Shaping a nanobody against the Treponema protein DIC34_03085

Our target is DIC34_03085, a small UPF0235 family protein from an unclassified Treponema, and the sequence we use may be just one domain of it. The site we will look at is largely helical, with a short piece of strand and a few loops alongside.

Here is the target: MISMNQAGDRVLLEVKVVPSASRTEIVGEKDGKLRVRVAAAPEDGKANLELRTFFAKLLGCSKSAAELVRGEKSRIKTLAFPASAAERLQALIGISDTVPPLIHRIEKA

And here is the nanobody we start from: QVQLVESGGGLVQAGGSLRLSCAASGFTIYDHAMWWYRQAPGKEREWVAAINAEYDLTWYADSVKGRFTISRDNAKNTVYLQMNSLKPEDTAVYYCNVAGEIGGGPAQDYWGQGTQVTVSA

Backbone model:
């Protein structure tokens, strides 16, 4: 279930980067984190840019609005998106229906 | 200017098939994720299917998985929704959607006017 905080205008998604030689894709969910295959090392800025680009295109927001807010050099990363992306994000994550998606708003300036 | 025009709706008996088209203009569909939504009378709009930018990766709502197929034809700048094994509960207005920085503009949503699909028992 998505929790929408009126004071916050962003939605958070926790991801775990899974290294791959191939294209970026969502491959599952575990422990409240979305597993995303990326053709770059998790600590590499290329992985961060690729993730932001992938989700921005998928969710229909600008790349600058898809922020990496935690985990710059970690395999565990947190991305923030505009609240307008919440419906699409929930729809895509809800397809992996064995575990509820982890989405919530941040309240930050 | 960005425009989406849905077509292909109509009346069909349960078990039948329809193919919806979404003709896009003002941008290149290859560069953007494209979405199908539907809205039945008295219900909230729900997503149906999505296809990502550049790749063939597709997603479907559980209620249509295995029966509906989203695809695109980049040469015709058109997105399709092939609907097989139709059920009365598939009755709805079907909408095509694209969002983001379309045609180099600011990020925003664009919707077609919709096409009615009616499935009779």
């Amino acid at each position: 279930m998505i929790s929408m905080n009126q004071a916050g205008d962003r939605v958070l998604l926790e991801v775990k980067v899974v290294p791959s030689a191939s294209r970026t894709e969502i491959v599952g969910e575990k422990d409240g984190k979305l597993r995303v295959r990326v053709a770059a090392a998790p600590e590499d800025g290329k992985a961060n840019l690729e993730l932001r680009t992938f989700f921005a295109k998928l969710l229909g927001c600008s790349k600058s609005a898809a922020e990496l807010v935690r985990g710059e050099k970690s395999r565990i990363k947190t991305l923030a998106f505009p609240a307008s992306a919440a419906e699409r994000l929930q729809a895509l994550i809800g397809i992996s229906d064995t575990v509820p998606p982890l989405i919530h708003r941040i309240e930050k300036a | 200017q960005v425009q989406l025009v849905e077509s292909g709706g109509g009346l069909v008996q349960a078990g039948g098939s329809l193919r919806l088209s979404c003709a896009a203009s003002g941008f290149t569909i290859y560069d953007h994720a494209m979405w199908w939504y539907r809205q039945a009378p008295g219900k909230e709009r729900e997503w149906v299917a999505a296809i990502n930018a550049e790749y063939d990766l597709t997603w479907y709502a559980d209620s249509v998985k295995g029966r509906f197929t989203i695809s695109r034809d980049n040469a015709k700048n058109t997105v399709y929704l092939q609907m097989n094994s139709l059920k009365p509960e598939d009755t709805a207005v079907y909408y095509c959607n694209v969002a983001g920085e379309i045609g180099g503009g600011p990020a925003q949503d664009y919707w077609g006017q919709g096409t009615q699909v009616t499935v009779s028992a």

Residues are numbered sequentially along each chain, with no antibody numbering scheme. All the structures are computed, and every verdict on binding is a prediction drawn from a modeled interface, with nothing measured.

On the target, the helices contribute E50, F54, K57, L58 and L59, and farther along S84, A85, E87, R88, A91 and L92. E25 and I26 lie on the strand, and the loops supply R23, T24, A39, G60, C61, S62 and I95. Each step makes one or more swaps in the nanobody and is compared with the best design so far, which I will call the template. Our first template is the starting sequence, for which the model finds no dependable way of sitting on the target.

We begin with N52→G + G100→L, and predicted affinity turns out lower. The first swap removes a small amide from CDR2, and the second puts a branched, greasy side chain on a flexible position in CDR3. Neither this variant nor the template docks convincingly, so there are no contacts to explain the drop. The template stays.

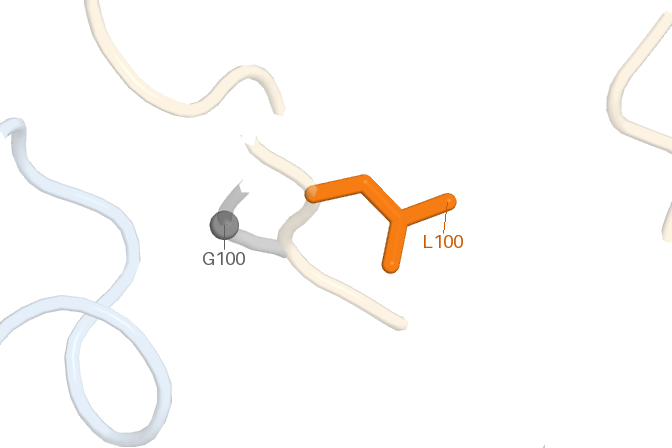
G100→L, with no target residue near enough to draw; in these close-ups the old side chain is gray, the new one orange and the target's residues blue. Only one of the repeated predictions is pictured each time, with dashes for its possible hydrogen bonds; only those that persist from model to model count as bonds in the text.

Next is D109→L, and the predicted call is worse. This trades a negative charge in CDR3 for a hydrocarbon of similar size. The acid may be useful here, but with the nanobody's placement still unsettled we cannot yet name a partner for it. We drop the swap.

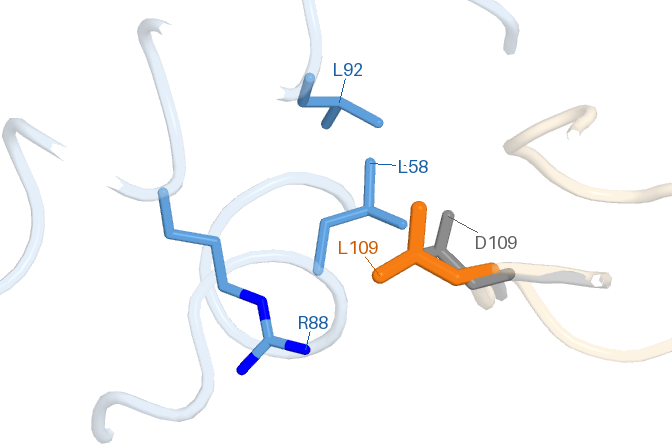
D109→L, with target residues L58, R88 and L92.

Once W35→S is introduced, the modeled interaction weakens. A large aromatic ring at the end of CDR1 gives way to a small hydroxyl group, removing a good deal of surface that could be buried against a partner. That is only a chemical guess, since neither version has a trustworthy pose. We keep the tryptophan.

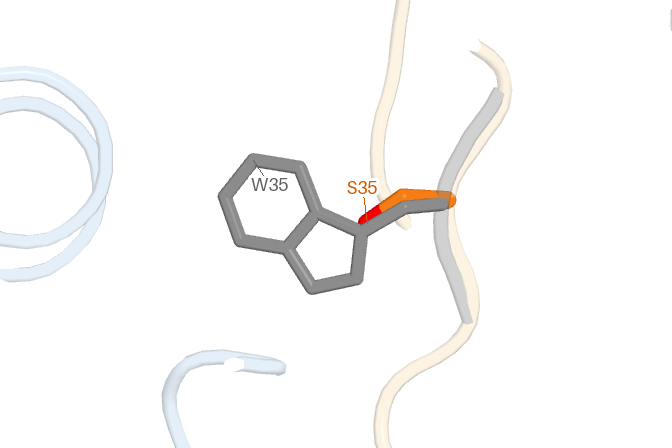
W35→S, with no target residue within drawing range.

With A33→V + N97→W, the nanobody is predicted to grip the target about the same. Both swaps add hydrophobic bulk, one in CDR1 and one at the base of CDR3, yet the binder still finds no definite seat. A tie between poorly placed designs says little about what either position prefers, and the template is unchanged.

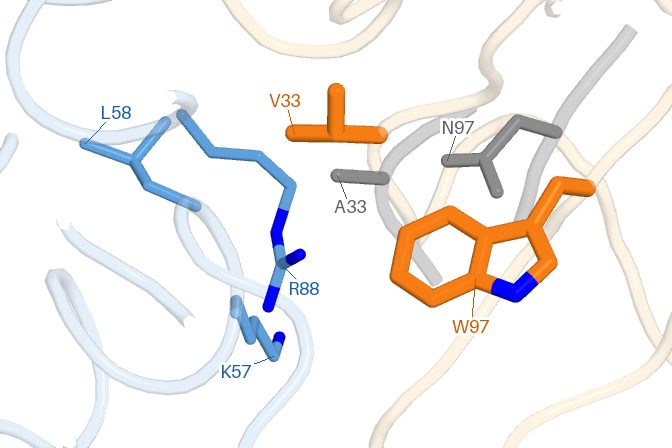
A33→V + N97→W, with target residues K57, L58 and R88.

Now take A33→N + D109→Q: computed affinity comes out lower. Both positions become neutral amides, and again there is no reliable interface to inspect. Removing the acid at binder position 109 has gone badly before, which hints that its charge matters, although the CDR1 swap could be responsible this time. Neither is kept.

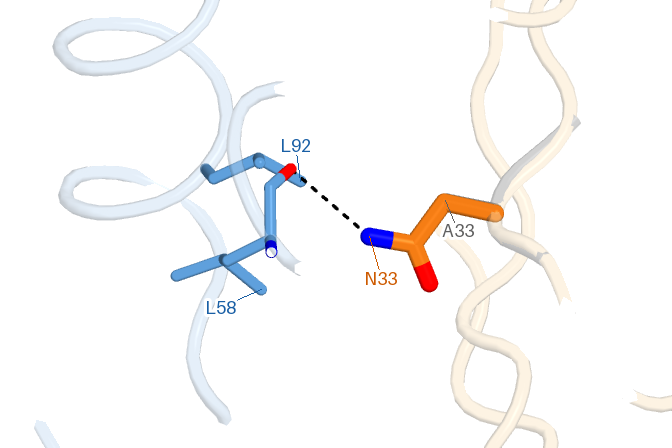
A33→N, with target residues L58 and L92.

For A99→R, the predicted call is far better. Where the alanine version had no settled position, we now have an interface we can read. The new arginine in CDR3 lies against the target's G60 and R88, donates a hydrogen bond to the backbone of target S84, and forms a salt bridge with target E87.

Arginine is well equipped for this, with a long stem for packing and a charged tip that can serve an acid and a backbone carbonyl together, all beyond the reach of alanine. It does bring a positive charge close to the target's R88, but the favorable contacts apparently outweigh that repulsion. Because this swap comes alone, it gets the credit, and the design becomes our template.

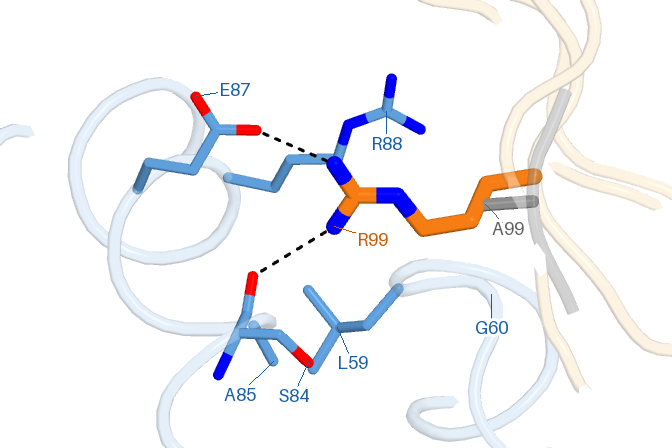
A99→R, with target residues G60, S84, E87 and R88 among those shown.

Once W35→F + R99→P is introduced, the predicted interaction weakens sharply. In the template, the binder's W35 rests against target R88 and L92, and phenylalanine offers them a smaller ring. Proline, meanwhile, has neither the charge nor the reach to replace the binder's R99 at target E87 and S84. The pose becomes unreliable, and this step alone cannot divide the blame. We stay with the arginine template.

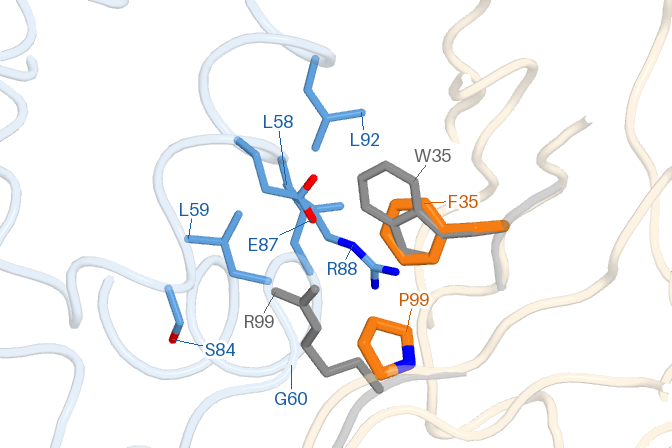
W35→F + R99→P, with target residues including S84, E87, R88 and L92.

With E54→T, the binder is expected to grip the target far worse. Its E54, in CDR2, lies along the target's K57 and makes a salt bridge with it. Threonine is shorter and uncharged, so it cannot supply that pairing, and the model no longer places the binder with confidence. I read this as a sign that the charge pair helps hold CDR2 in position. The glutamate stays.

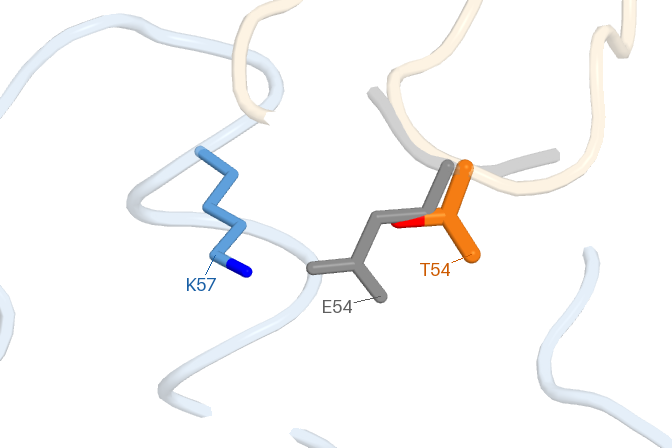
E54→T, with the target's K57.

Predicted affinity following Y55→D + L57→V turns out much lower. Both swaps are in CDR2, where the binder's Y55 packs against target R23 and F54, and its L57 against target E25. Aspartate might in principle pair with that arginine, but it gives up the broad aromatic face, and valine shortens the neighboring side chain. Lost packing is a plausible reason why no dependable pose remains, though we cannot say which swap costs more. We discard both.

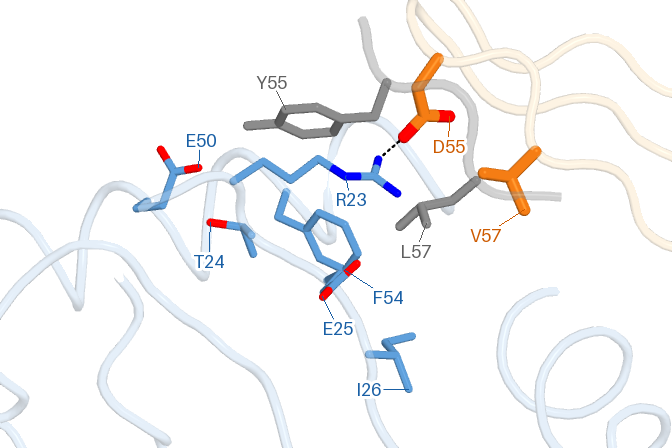
Y55→D + L57→V, with target residues including R23, E25, E50 and F54.

Then comes A107→K, where the predicted call is far worse. The template's alanine, in CDR3, only grazes the target's loop at G60 and C61, and with lysine the docking becomes uncertain. Such light contact does not explain so large a loss. Perhaps a long, charged side chain crowds that loop or changes the shape of CDR3. We hold on to the alanine.

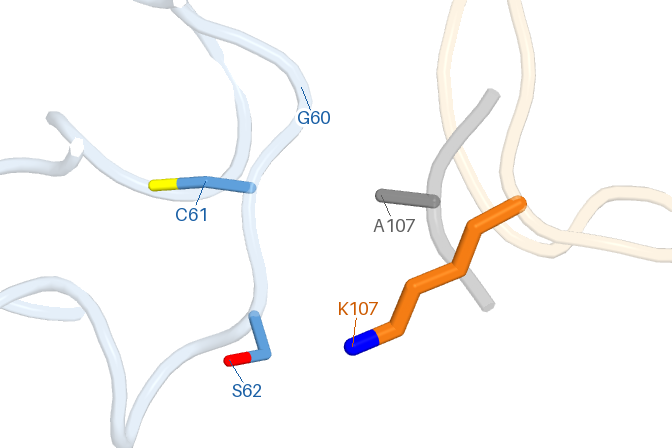
A107→K, with target residues G60, C61 and S62.

Once L57→M + R99→H is introduced, the computed interaction weakens greatly. Methionine is a fairly mild replacement for the leucine lying against target E25. Histidine is a larger departure, shorter than arginine and mostly neutral, so it is unlikely to bridge target E87 and the S84 backbone. That makes it my main suspect for the loss of a clear pose, but the methionine is not cleared. The template stands.

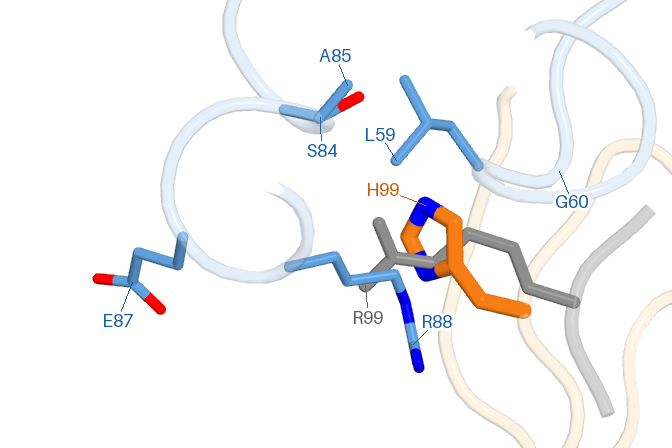
R99→H, with target residues including G60, S84, E87 and R88.

With E101→Y, the modeled grip on the target is far worse. The binder's E101, in CDR3, packs against target S62, and the tyrosine variant has no secure placement. There is no salt bridge here to lose, so the contacts give only a partial account. A rigid ring may fit poorly beside that loop, or the negative charge may help an arginine-bearing CDR3 keep its shape. We retain the glutamate.

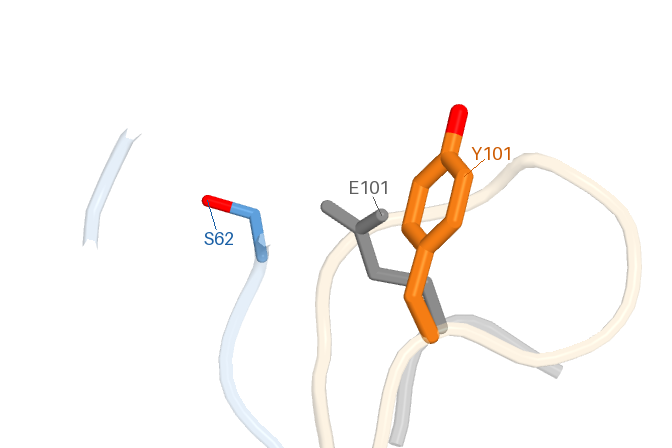
E101→Y, with the target's S62.

Predicted affinity after L57→R + G100→Y comes out much lower. On paper, an arginine in place of the leucine beside target E25 could make a salt bridge, but no convincing complex emerges to show one. The binder's G100 just brushes target G60, and a tyrosine there may demand room or restrict a bend that glycine allows. Positions 57 and 100 have only ever changed in company, so neither is convicted alone. Both swaps are set aside.

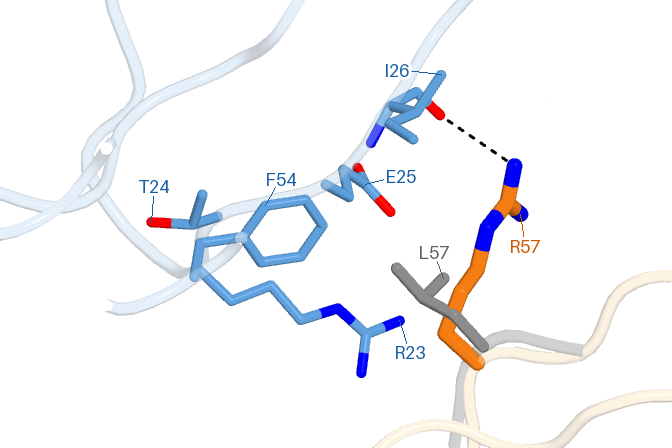
L57→R, with target residues including R23, E25 and F54.

For A53→D + R99→Q, the predicted call is far worse. The binder's A53, in CDR2, sits against target K57, so an aspartate there offers a complementary charge, at the price of extra bulk. Glutamine can still donate hydrogen bonds, but it cannot form the salt bridge with target E87. The pose dissolves, as it has with every replacement of the binder's R99. That fits a need for arginine, although each replacement came with a second swap. We keep the template.

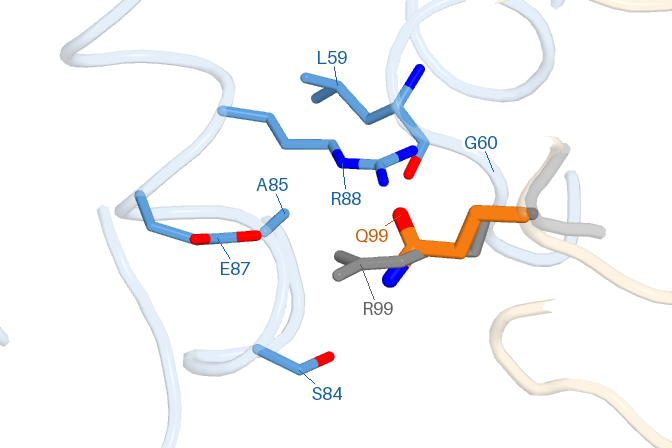
R99→Q, with target residues including G60, S84, E87 and R88.

Once W35→F is introduced by itself, the modeled interaction weakens severely. The tryptophan's packing against target R88 and L92 gives way to an uncertain pose, even with the binder's R99 intact. Since serine also did worse here, the likely requirement is the full size and shape of the indole ring. This swap is also enough to account for the earlier loss when it was paired with proline. The tryptophan remains.

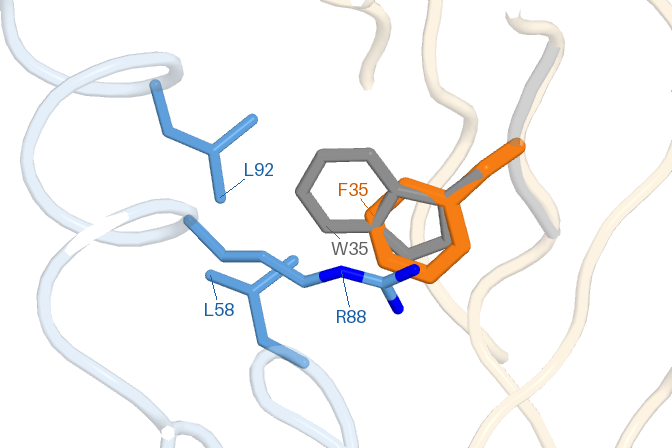
W35→F, with target residues L58, R88 and L92.

With N52→S + G105→R, the binder is predicted to grip the target far better. In CDR2, the asparagine lightly touches target F54 and L58, while the smaller serine just reaches L58. In CDR3, position 105 has no lasting contact with the target as either glycine or arginine. The new contact appears elsewhere, as the binder's Y55 now packs against target T24.

These modest changes do not fully explain the gain. Serine may let CDR2 settle more closely, or replacing a glycine may steady CDR3. We cannot credit either swap alone, and smaller is not automatically better at position 52, since the pair that put glycine there did worse. Both swaps go into the new template.

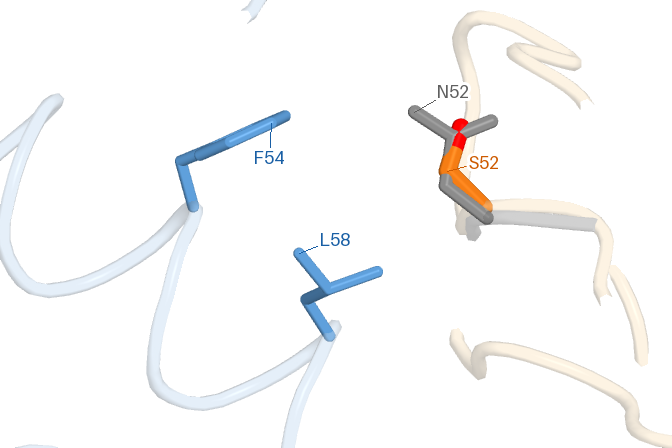
N52→S, with target residues F54 and L58.

Computed affinity following D109→W turns out far lower. In the template, the binder's D109 forms a salt bridge with target R88. Tryptophan can stack on an arginine, but it cannot balance the charge, and the binder loses its well-defined placement. Leucine and glutamine also appeared in losing designs at this position, so the acid itself is probably what counts, perhaps by easing the repulsion between binder R99 and target R88. We keep the aspartate.

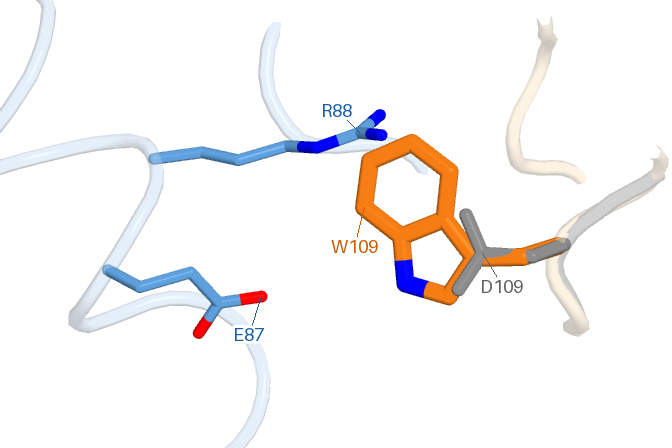
D109→W, with target residues E87 and R88.

The best design overall therefore carries N52→S + A99→R + G105→R. It has a confidently modeled interface and is predicted to bind far better than the start.

Its sequence is: QVQLVESGGGLVQAGGSLRLSCAASGFTIYDHAMWWYRQAPGKEREWVAAISAEYDLTWYADSVKGRFTISRDNAKNTVYLQMNSLKPEDTAVYYCNVRGEIGGRPAQDYWGQGTQVTVSA

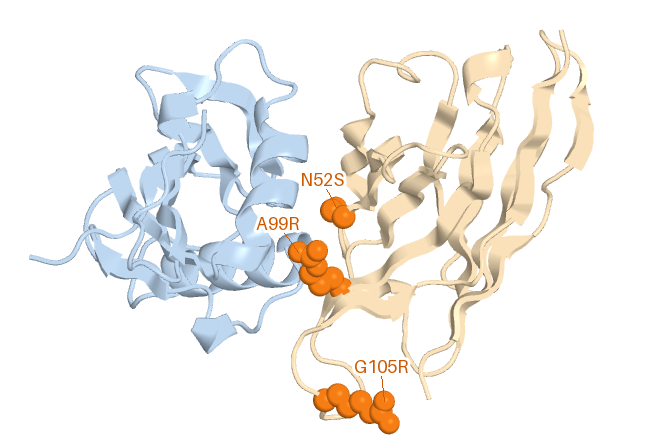
The whole final complex, with the target in pale blue, the binder in pale orange and the side chains that differ from the start as orange spheres.

So what does this target want from a binder? The predictions favor a long, positive side chain at binder position 99, an arginine that reaches target E87 and the S84 backbone. They also favor a well-furnished pocket around target R88, with the binder's D109 supplying the opposite charge, Y37 and N97 making hydrogen bonds, and W35 providing a broad ring that also covers target L92.

Next to that, the model covers the target's hydrophobic surface with binder A33 on L58, W59 on L58 and L92, and framework W47 on A91 and I95. Of these, and of Y37 and N97, none is tested by a swap on its own. In CDR2, the predictions favor an acid at 54 for target K57, with A53 beside it. They also retain Y55, which packs against target R23, T24 and F54 and hydrogen bonds to R23 and E50, and L57, which lies on target E25 and F54. Serine at 52 and arginine at 105 are favored as a pair.

What the predictions discourage is removing the charges at binder positions 54, 99 and 109, shrinking W35 even to phenylalanine, or adding bulk at 101 and 107, and possibly 100, where CDR3 passes the target's loop from G60 to S62.